# Mutations in a nanobody designed against ThiS

The target was the sulfur carrier protein ThiS from Paraglaciecola sp. Its binding site centred on a helix bearing both charged and small nonpolar side chains, together with the adjoining loops.

Target sequence: MITVYFNSQPLSVPADTNLRDILALVATTQQSHEAFANVAAVVNECIVPKSQWPHYQCQASDNIELFAAVAGG

Starting nanobody (VHH) sequence: QVQLVESGGGPVEAGGSLRLSCAASGRTSSIDFMAWFRQAPGKEREFLSVLNWRLGVSSIADSVKGRFTMSRDPAKITVYLQMNGLKPEDTAVYYCAALRRTDGYPTFRESEFDDWGQGTQVTVSS

Predicted starting complex, target first:
């Protein structure tokens, strides 16, 4: 298990957890029913493109933020 | 591609408890989430709970929080809905649903779920 942070809140996840799976965990805990047209994931202030989420291996103490894109963005 | 079979419904007196089961079969390795919904007569299908399959984490809708819990048995590829303190307003058909893994950010709107069971009736008498 490693600890990562989503919007400054700690999450304990298996050490082999990729970013896509962390975001799936977040969706579960927040019961996300609103579709975002696009979402942007930022890890340690660097954007991680959606195509890389399943391949991005998070490290202990990573800071993860998710932003919803709006129309025109 | 994934078959879901609910069981455990039936009549129950108000204040009573039931445990619903939903067994998954077929191509179960594709399952990312499992969820419970219910539909009362004349109403839209209502989200109740979701479980992240890989991590075993679940959450419960506010309307039933404190009374309902969701859990799983990974060996049987089965999820459960434990319902306590049942009320006549809980009378509904209860559905199990599965959401297959994608690369995107998941939502739990009814339309996003790929596979559904046929439902099990819960009837709560006063």
């Amino acid at each position: 298990m490693i600890t990562v942070y989503f919007n400054s809140q700690p999450l304990s996840v298996p050490a082999d957890t990729n970013l896509r799976d962390i975001l799936a965990l977040v969706a579960t805990t927040q019961q996300s029913h609103e579709a975002f047209a696009n979402v942007a994931a930022v890890v340690n202030e660097c954007i991680v493109p959606k195509s890389q989420w399943p391949h991005y291996q998070c490290q202990a103490s990573d800071n993860i933020e998710l932003f919803a894109a709006v129309a025109g963005g | 591609q994934v078959q879901l079979v609910e069981s455990g419904g039936g009549p129950v007196e108000a204040g009573g408890s039931l445990r619903l089961s939903c067994a998954a079969s077929g191509r179960t390795s594709s399952i990312d989430f499992m969820a419970w919904f219910r539909q009362a007569p004349g109403k839209e299908r209502e989200f109740l709970s979701v479980l992240n399959w890989r991590l075993g984490v679940s959450s419960i809708a506010d309307s039933v929080k404190g009374r309902f819990t969701m859990s799983r048995d990974p060996a049987k590829i089965t999820v459960y809905l434990q319902m306590n303190g049942l009320k006549p307003e809980d009378t509904a058909v209860y559905y199990c649903a599965a959401l297959r893994r994608t690369d995107g950010y998941p939502t739990f709107r009814e339309s996003e779920f790929d596979d559904w069971g046929q439902g099990t009736q819960v009837t709560v008498s006063s």

All structures and binding outcomes described here were computed, not measured. Each round mutated the best design so far, called the reference. Numbering is sequential along each chain, and residues belong to the nanobody unless identified as the target's.

## Round 1: Asn52 to Ser, Tyr105 to Trp, Phe108 to Trp

Together, these mutations were predicted to weaken binding. Asn52 in CDR2 had rested against target Thr28. In CDR3, Tyr105 had contacted target Leu23, Trp53 and Leu66, among others, and Phe108 had covered target Ala27, Thr28 and Gln31. Two indole rings may have been too bulky, but the variant could not be placed reliably. The starting design remained the reference.

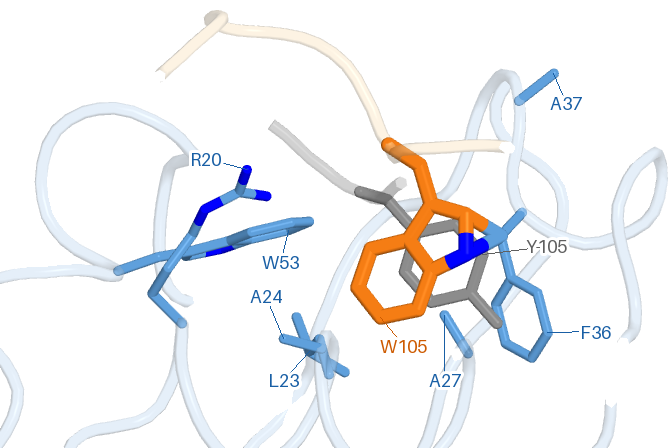
Tyr105 (gray) to Trp (orange) is shown with target residues in blue, including Leu23, Ala27 and Trp53. These views use one predicted model apiece and draw its polar contacts as dashes; the description keeps to bonds found in a majority of the models.

## Round 2: Phe33 to Leu, Asn52 to Ile, Leu99 to Glu

This set was predicted to strengthen binding and became the reference. Whereas Leu99 had made no stable contact, Glu99 formed a salt bridge to target Arg20, while Asp32 lost its own. Ile52 lay against target Ala24 and Leu25 instead of Thr28, a nonpolar setting suited to its side chain. In CDR1, Leu33 only grazed target Arg20 and Ala24, where Phe33 had packed against the alanine. Charge pairing and hydrophobic packing may both have helped, but their effects were not separated.

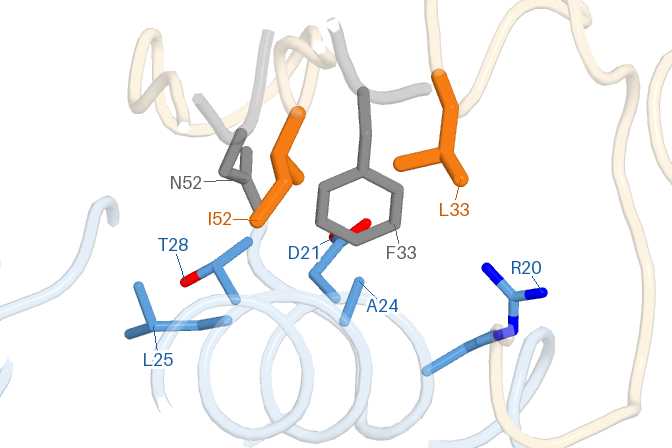
Asn52 to Ile and Phe33 to Leu are shown beside target Arg20, Ala24, Leu25 and Thr28.

## Round 3: Leu55 to Trp, Asp103 to Glu, Gly104 to Trp, Tyr105 to Phe

The four mutations were predicted to weaken binding greatly and were discarded. Leu55 had contacted target Pro14, Thr17, Asp21 and Leu25, and Asp103 target Lys50, Ser51 and Pro54. The Gly104 backbone had hydrogen-bonded to target Arg20, and Tyr105 to the backbone of target Ala27. No dependable complex emerged, so crowding and loss of the tyrosine hydroxyl were only possible causes.

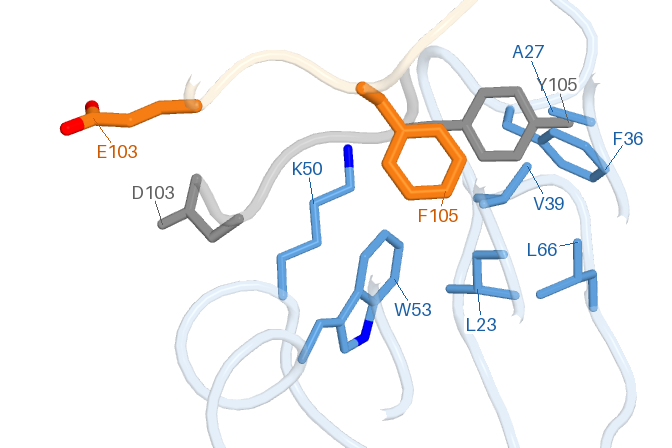
Tyr105 to Phe and Asp103 to Glu are shown near target Ala27, Phe36, Lys50 and Trp53.

## Round 4: Arg54 to Lys, Asp103 to Trp, Phe108 to Val

A large weakening of binding was predicted for this combination, and the reference stood. Arg54 had formed a salt bridge with target Asp21, Asp103 had sat by target Lys50, and Phe108 had covered target Ala27, Thr28 and His33. Lysine kept the charge but offered fewer hydrogen-bonding options, tryptophan added bulk, and valine shortened the reach. The new contacts were too uncertain to show which mattered.

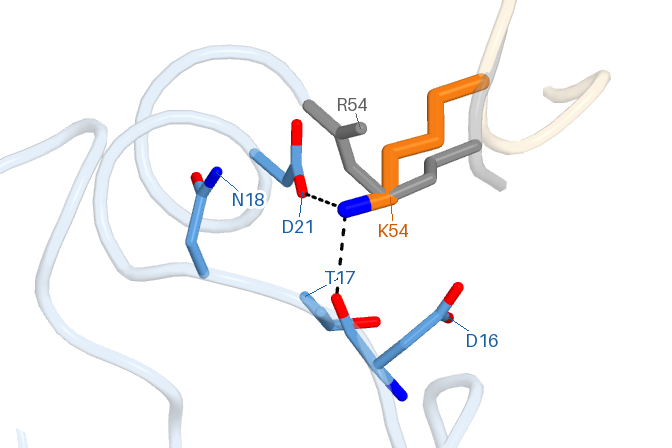
Arg54 to Lys is shown with target Asp16, Thr17, Asn18 and Asp21.

## Round 5: Leu33 to Tyr, Thr102 to Asn, Gly104 to Arg, Phe108 to His

These mutations were predicted to strengthen binding, and all were carried forward. Leu33 and Thr102 had scarcely reached the target, but Tyr33 hydrogen-bonded to the side chains and backbones of target Arg20 and Asp21, and Asn102 also bonded to that arginine. Arg104 preserved the glycine's backbone bond to it. His108 gave up target Thr28 and His33, stayed on target Ala27 and bonded to the backbone of target Ala24. The richer polar network probably contributed, though no single mutation could be credited.

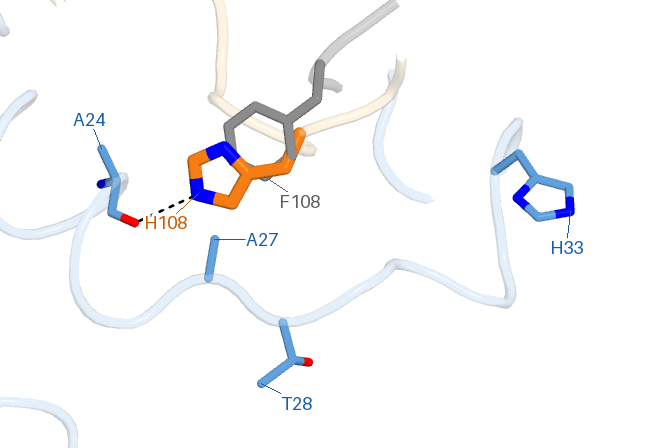
Phe108 to His is shown against target Ala24, Ala27, Thr28 and His33.

## Round 6: Leu55 to Ile

On its own, Leu55 to Ile was predicted to weaken binding and was not kept. The side chain still touched target Pro14 and Thr17 but exchanged target Asp16 for Asp21. Tyr33 lost its bonds to the target's Arg20 backbone and Asp21 side chain, suggesting that branching closer to the main chain disturbed the neighbouring fit.

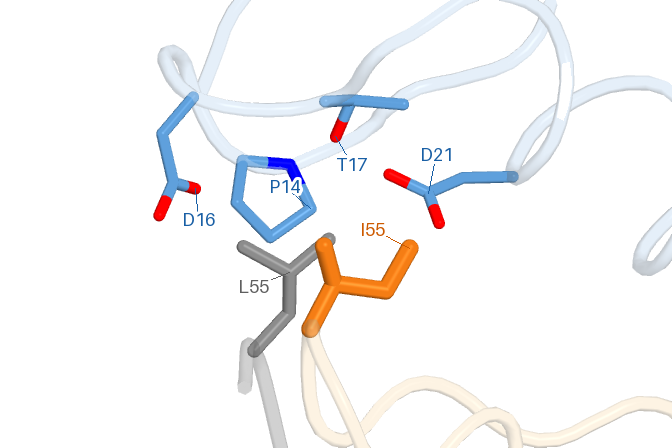
Leu55 to Ile is shown with target Pro14, Asp16, Thr17 and Asp21.

## Round 7: Tyr33 to Asn, Leu55 to Glu, Tyr105 to Thr

Binding was predicted to weaken sharply with these changes, which were dropped. No trustworthy arrangement was obtained. Plausibly, asparagine was too short to replace Tyr33 at target Arg20 and Asp21, glutamate was repelled by target Asp16, and threonine could not fill the place of Tyr105 against target Val39, Trp53 and Leu66.

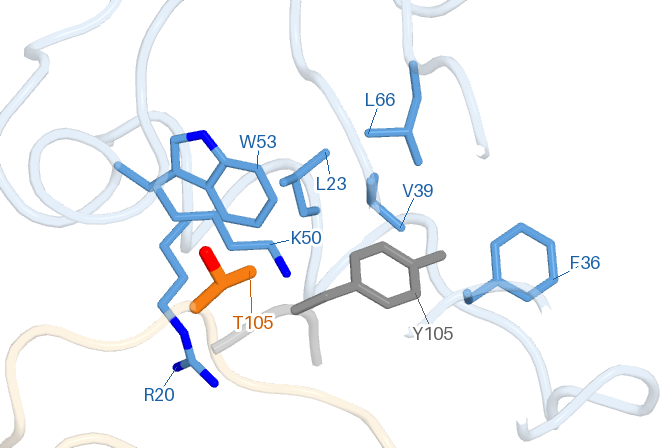
Tyr105 to Thr, with the variant laid onto the reference pose, is shown near target Val39, Trp53 and Leu66.

## Round 8: Ser58 to Ala

Ser58 to Ala, in CDR2, was predicted to weaken binding greatly and was rejected. Both residues merely brushed target Leu25. Elsewhere, Tyr33 lost its bond to the target Arg20 backbone and Tyr105 left target Leu66. The serine hydroxyl may have supported the loop's shape, but the contacts did not explain so large an effect.

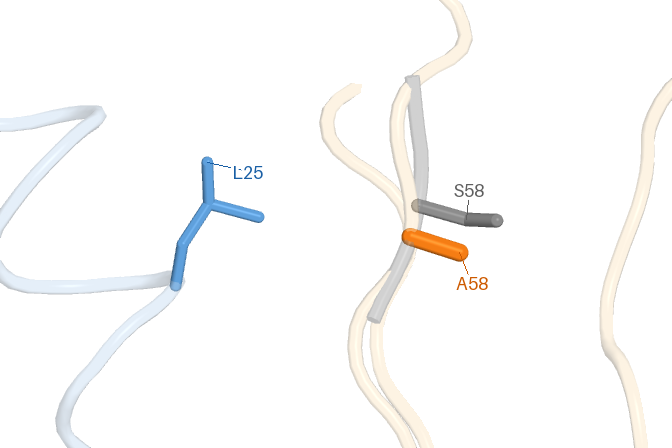
Ser58 to Ala is shown beside target Leu25.

## Round 9: Leu55 to Ile, Asp103 to Asn, Tyr105 to Asn

This trio was predicted to weaken binding, leaving the reference unchanged. Asn105 kept target Trp53 and hydrogen-bonded to target Lys50 and the backbones of target Phe36 and Ala37, but lacked the tyrosine's packing against target Val39 and Leu66. Asn103 left target Ser51 and Pro54, Ile55 rested only on target Asp21, and the Glu99 salt bridge disappeared. The new bonds apparently did not offset these losses.

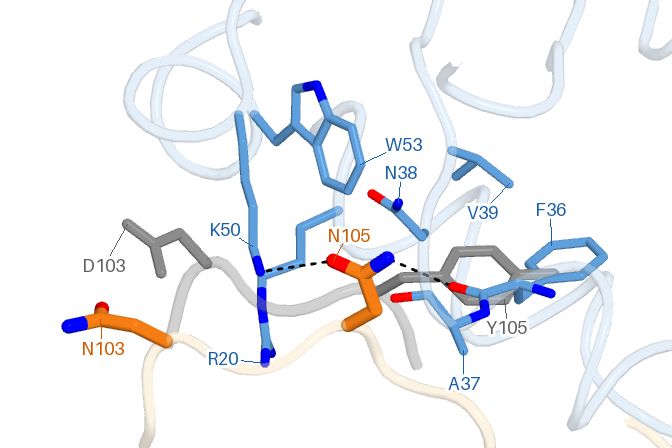
Tyr105 to Asn and Asp103 to Asn are shown with target Phe36, Ala37, Lys50 and Trp53.

## Round 10: Pro106 to Met

Weaker binding was predicted for Pro106 to Met, so proline stayed. It had lain against target Leu23 and Ala24, whereas methionine reached only the alanine. Asp103 lost target Ser51 and Pro54, and Tyr105 traded target Val39 for Lys50. The rigid proline ring may therefore have positioned its CDR3 neighbours.

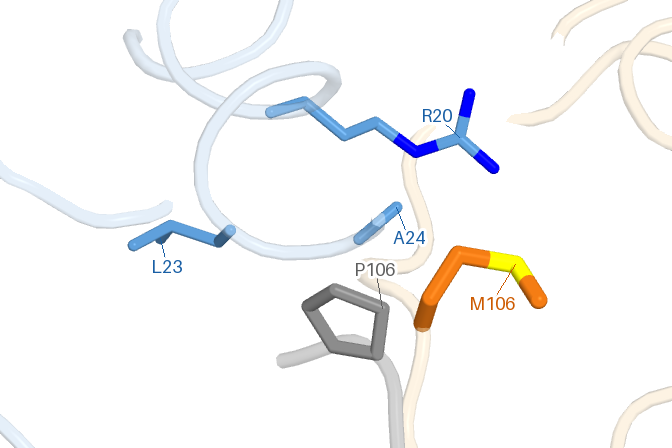
Pro106 to Met is shown with target Arg20, Leu23 and Ala24.

## Round 11: Tyr33 to Phe, Ile52 to Phe, Arg104 to Gly

These substitutions were predicted to weaken binding severely and were set aside. Lacking a hydroxyl, Phe33 kept target Ala24 but lost every hydrogen bond to target Arg20 and Asp21. Phe52 extended its contacts to target Ala24 and Thr28, and Gly104 lacked the backbone bond to target Arg20. The nanobody also shifted, which might explain why glycine missed a bond it had made earlier.

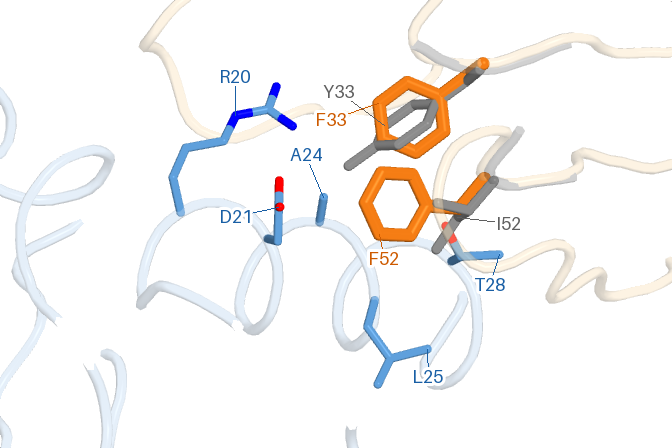
Ile52 to Phe and Tyr33 to Phe, with the reference laid onto the new pose, are shown near target Arg20, Asp21 and Leu25.

## Round 12: Ser58 to Ile, Arg104 to Trp, His108 to Tyr

The prediction for this set was much weaker binding, and it was not retained. Ile58, like serine, hardly met target Leu25. The nanobody moved, and neither Trp104 nor Tyr108 held a stable contact, forfeiting bonds to target Arg20 and Ala24, respectively. The larger rings may have fitted poorly against the helix.

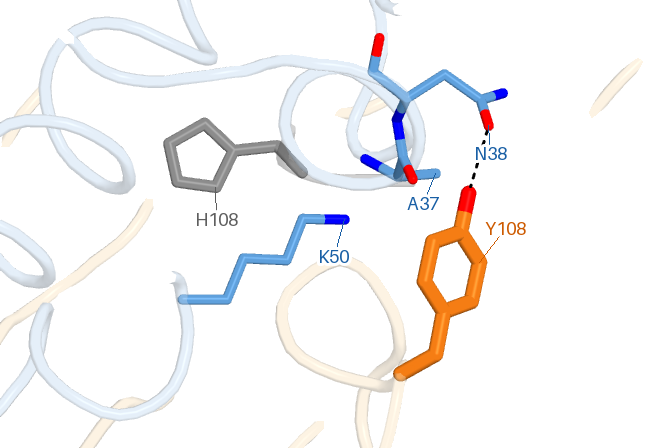
His108 to Tyr, with the reference laid onto the new pose, is shown with target Ala37, Asn38 and Lys50.

## Round 13: Asp32 to Thr, Tyr33 to His, Arg104 to Tyr

In combination, these were predicted to weaken binding greatly, so the reference held. Thr32 removed a negative charge near target Asp21, and Tyr104 kept the backbone bond to target Arg20. However, His33 only skimmed target Arg20 and Ala24, and Asn102 lost its side-chain bond to the arginine. The missing hydrogen bonds probably outweighed any relief of repulsion.

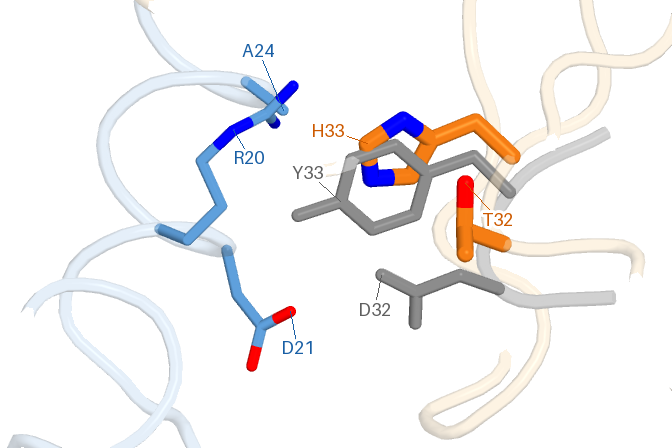
Tyr33 to His and Asp32 to Thr are shown beside target Arg20, Asp21 and Ala24.

## Round 14: Ile52 to Leu, His108 to Phe, Arg109 to Glu

These mutations were predicted to weaken binding substantially and were abandoned. Leu52 left target Asp21 and lay on target Ala24, Leu25 and Thr28. Phe108 also gained target Thr28, but could not replace the histidine's hydrogen bond. Glu109 grazed target Ala35, where arginine had made no lasting contact. Tyr33 and Arg54 lost bonds too, suggesting that extra packing was a poor substitute for polar contacts.

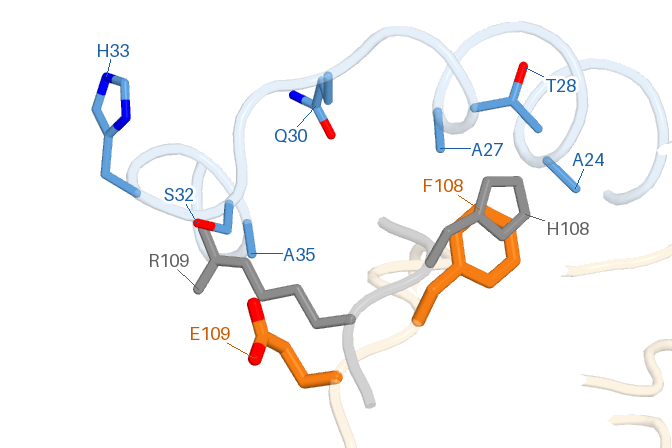
His108 to Phe and Arg109 to Glu are shown with target Ala24, Ala27, Thr28 and Ala35.

## Round 15: Ile52 to Leu, Ser58 to Gly, Arg104 to Leu

Predicted binding weakened steeply with this set, which was discarded. Ile52 had contacted target Asp21 and Leu25, Ser58 had brushed the latter, and the Arg104 backbone had bonded to target Arg20. Glycine might have loosened CDR2, but without a reliable model the cause remained unresolved.

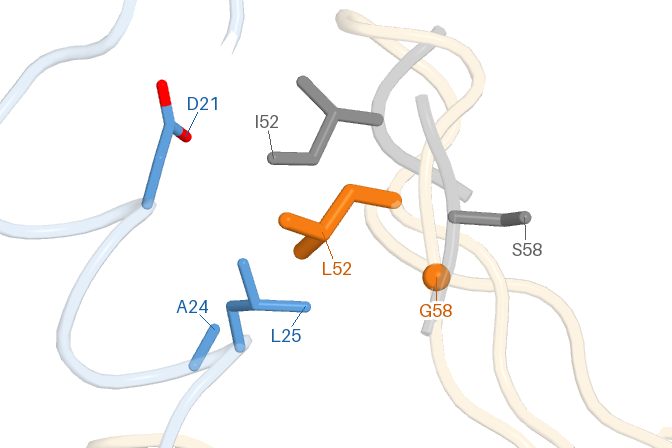
Ile52 to Leu and Ser58 to Gly are shown near target Asp21, Ala24 and Leu25.

## Round 16: Arg104 to Tyr, Tyr105 to Val, Pro106 to Thr

Changing these adjacent residues was predicted to weaken binding, and the reference was kept. Tyr104 lost the backbone bond to target Arg20, Val105 no longer reached target Val39, Trp53 or Leu66, and Thr106 left target Leu23 and Ala24. New contacts from Asp62 to target Thr29 and from Thr107 to target Phe36 seemed insufficient compensation.

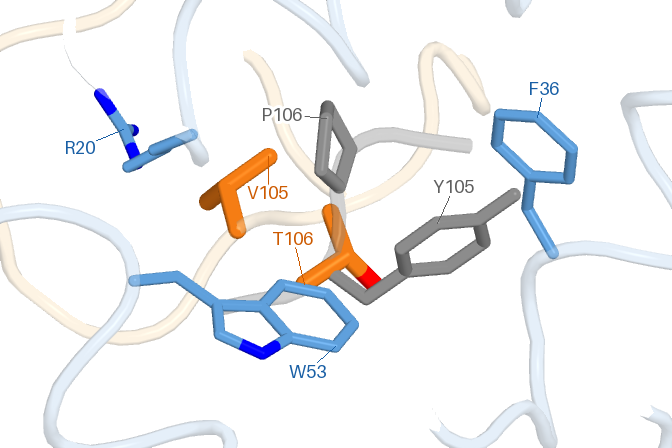
Tyr105 to Val and Pro106 to Thr, with the reference laid onto the new pose, are shown near target Arg20, Phe36 and Trp53.

## Round 17: Thr107 to His

Thr107 to His was predicted to strengthen binding and entered the reference. Threonine had made no persistent contact, whereas histidine packed against target Phe36, plausibly a favorable meeting of two rings. Arg109 also reached that phenylalanine, framework Phe47 met target Thr29, and Glu112 formed a salt bridge with target Arg20, so part of the benefit may have been indirect.

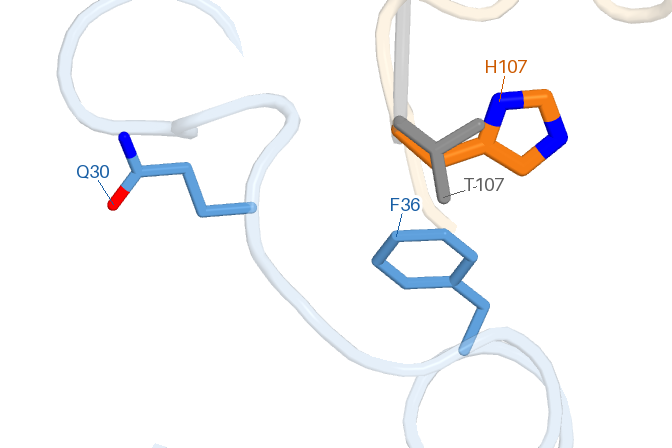
Thr107 to His is shown with target Gln30 and Phe36.

## The combined mutations

The round 17 design was the best overall and was predicted to bind far more strongly than the start. It carried Phe33 to Tyr, Asn52 to Ile, Leu99 to Glu, Thr102 to Asn, Gly104 to Arg, Thr107 to His and Phe108 to His.

Final sequence: QVQLVESGGGPVEAGGSLRLSCAASGRTSSIDYMAWFRQAPGKEREFLSVLIWRLGVSSIADSVKGRFTMSRDPAKITVYLQMNGLKPEDTAVYYCAAERRNDRYPHHRESEFDDWGQGTQVTVSS

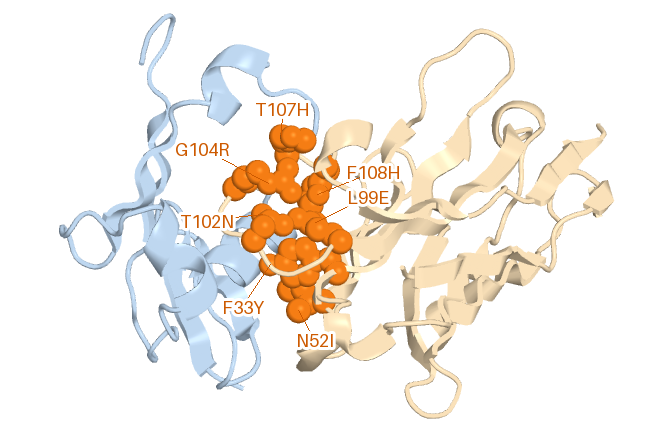
The final complex is shown with the target in pale blue, the nanobody in pale orange and mutated side chains as orange spheres.

## What ThiS wants from a binder

The predictions favored polar partners around target Arg20 and Asp21: Tyr33 spanning both, Glu99, Glu112, Asn102 and the backbone of residue 104 at the arginine, and Arg54 at the aspartate. Further along the helix, they favored a compact hydrogen-bonding ring, His108, at target Ala24. These preferences were inferred from contacts and grouped mutations.

Around this centre, the models favored close packing: Ile52 on target Leu25, Leu55 on target Pro14, Pro106 on target Leu23 and Ala24, Tyr105 against target Phe36, Val39, Trp53 and Leu66, and His107 on target Phe36. Single mutations directly supported Leu55, Pro106 and His107, as well as Ser58 despite its minimal contact.

The predictions argued against replacing Tyr33, shrinking Tyr105, placing tryptophan at positions 103 to 105 or 108, and gaining nonpolar contact at the expense of hydrogen bonds to the target helix.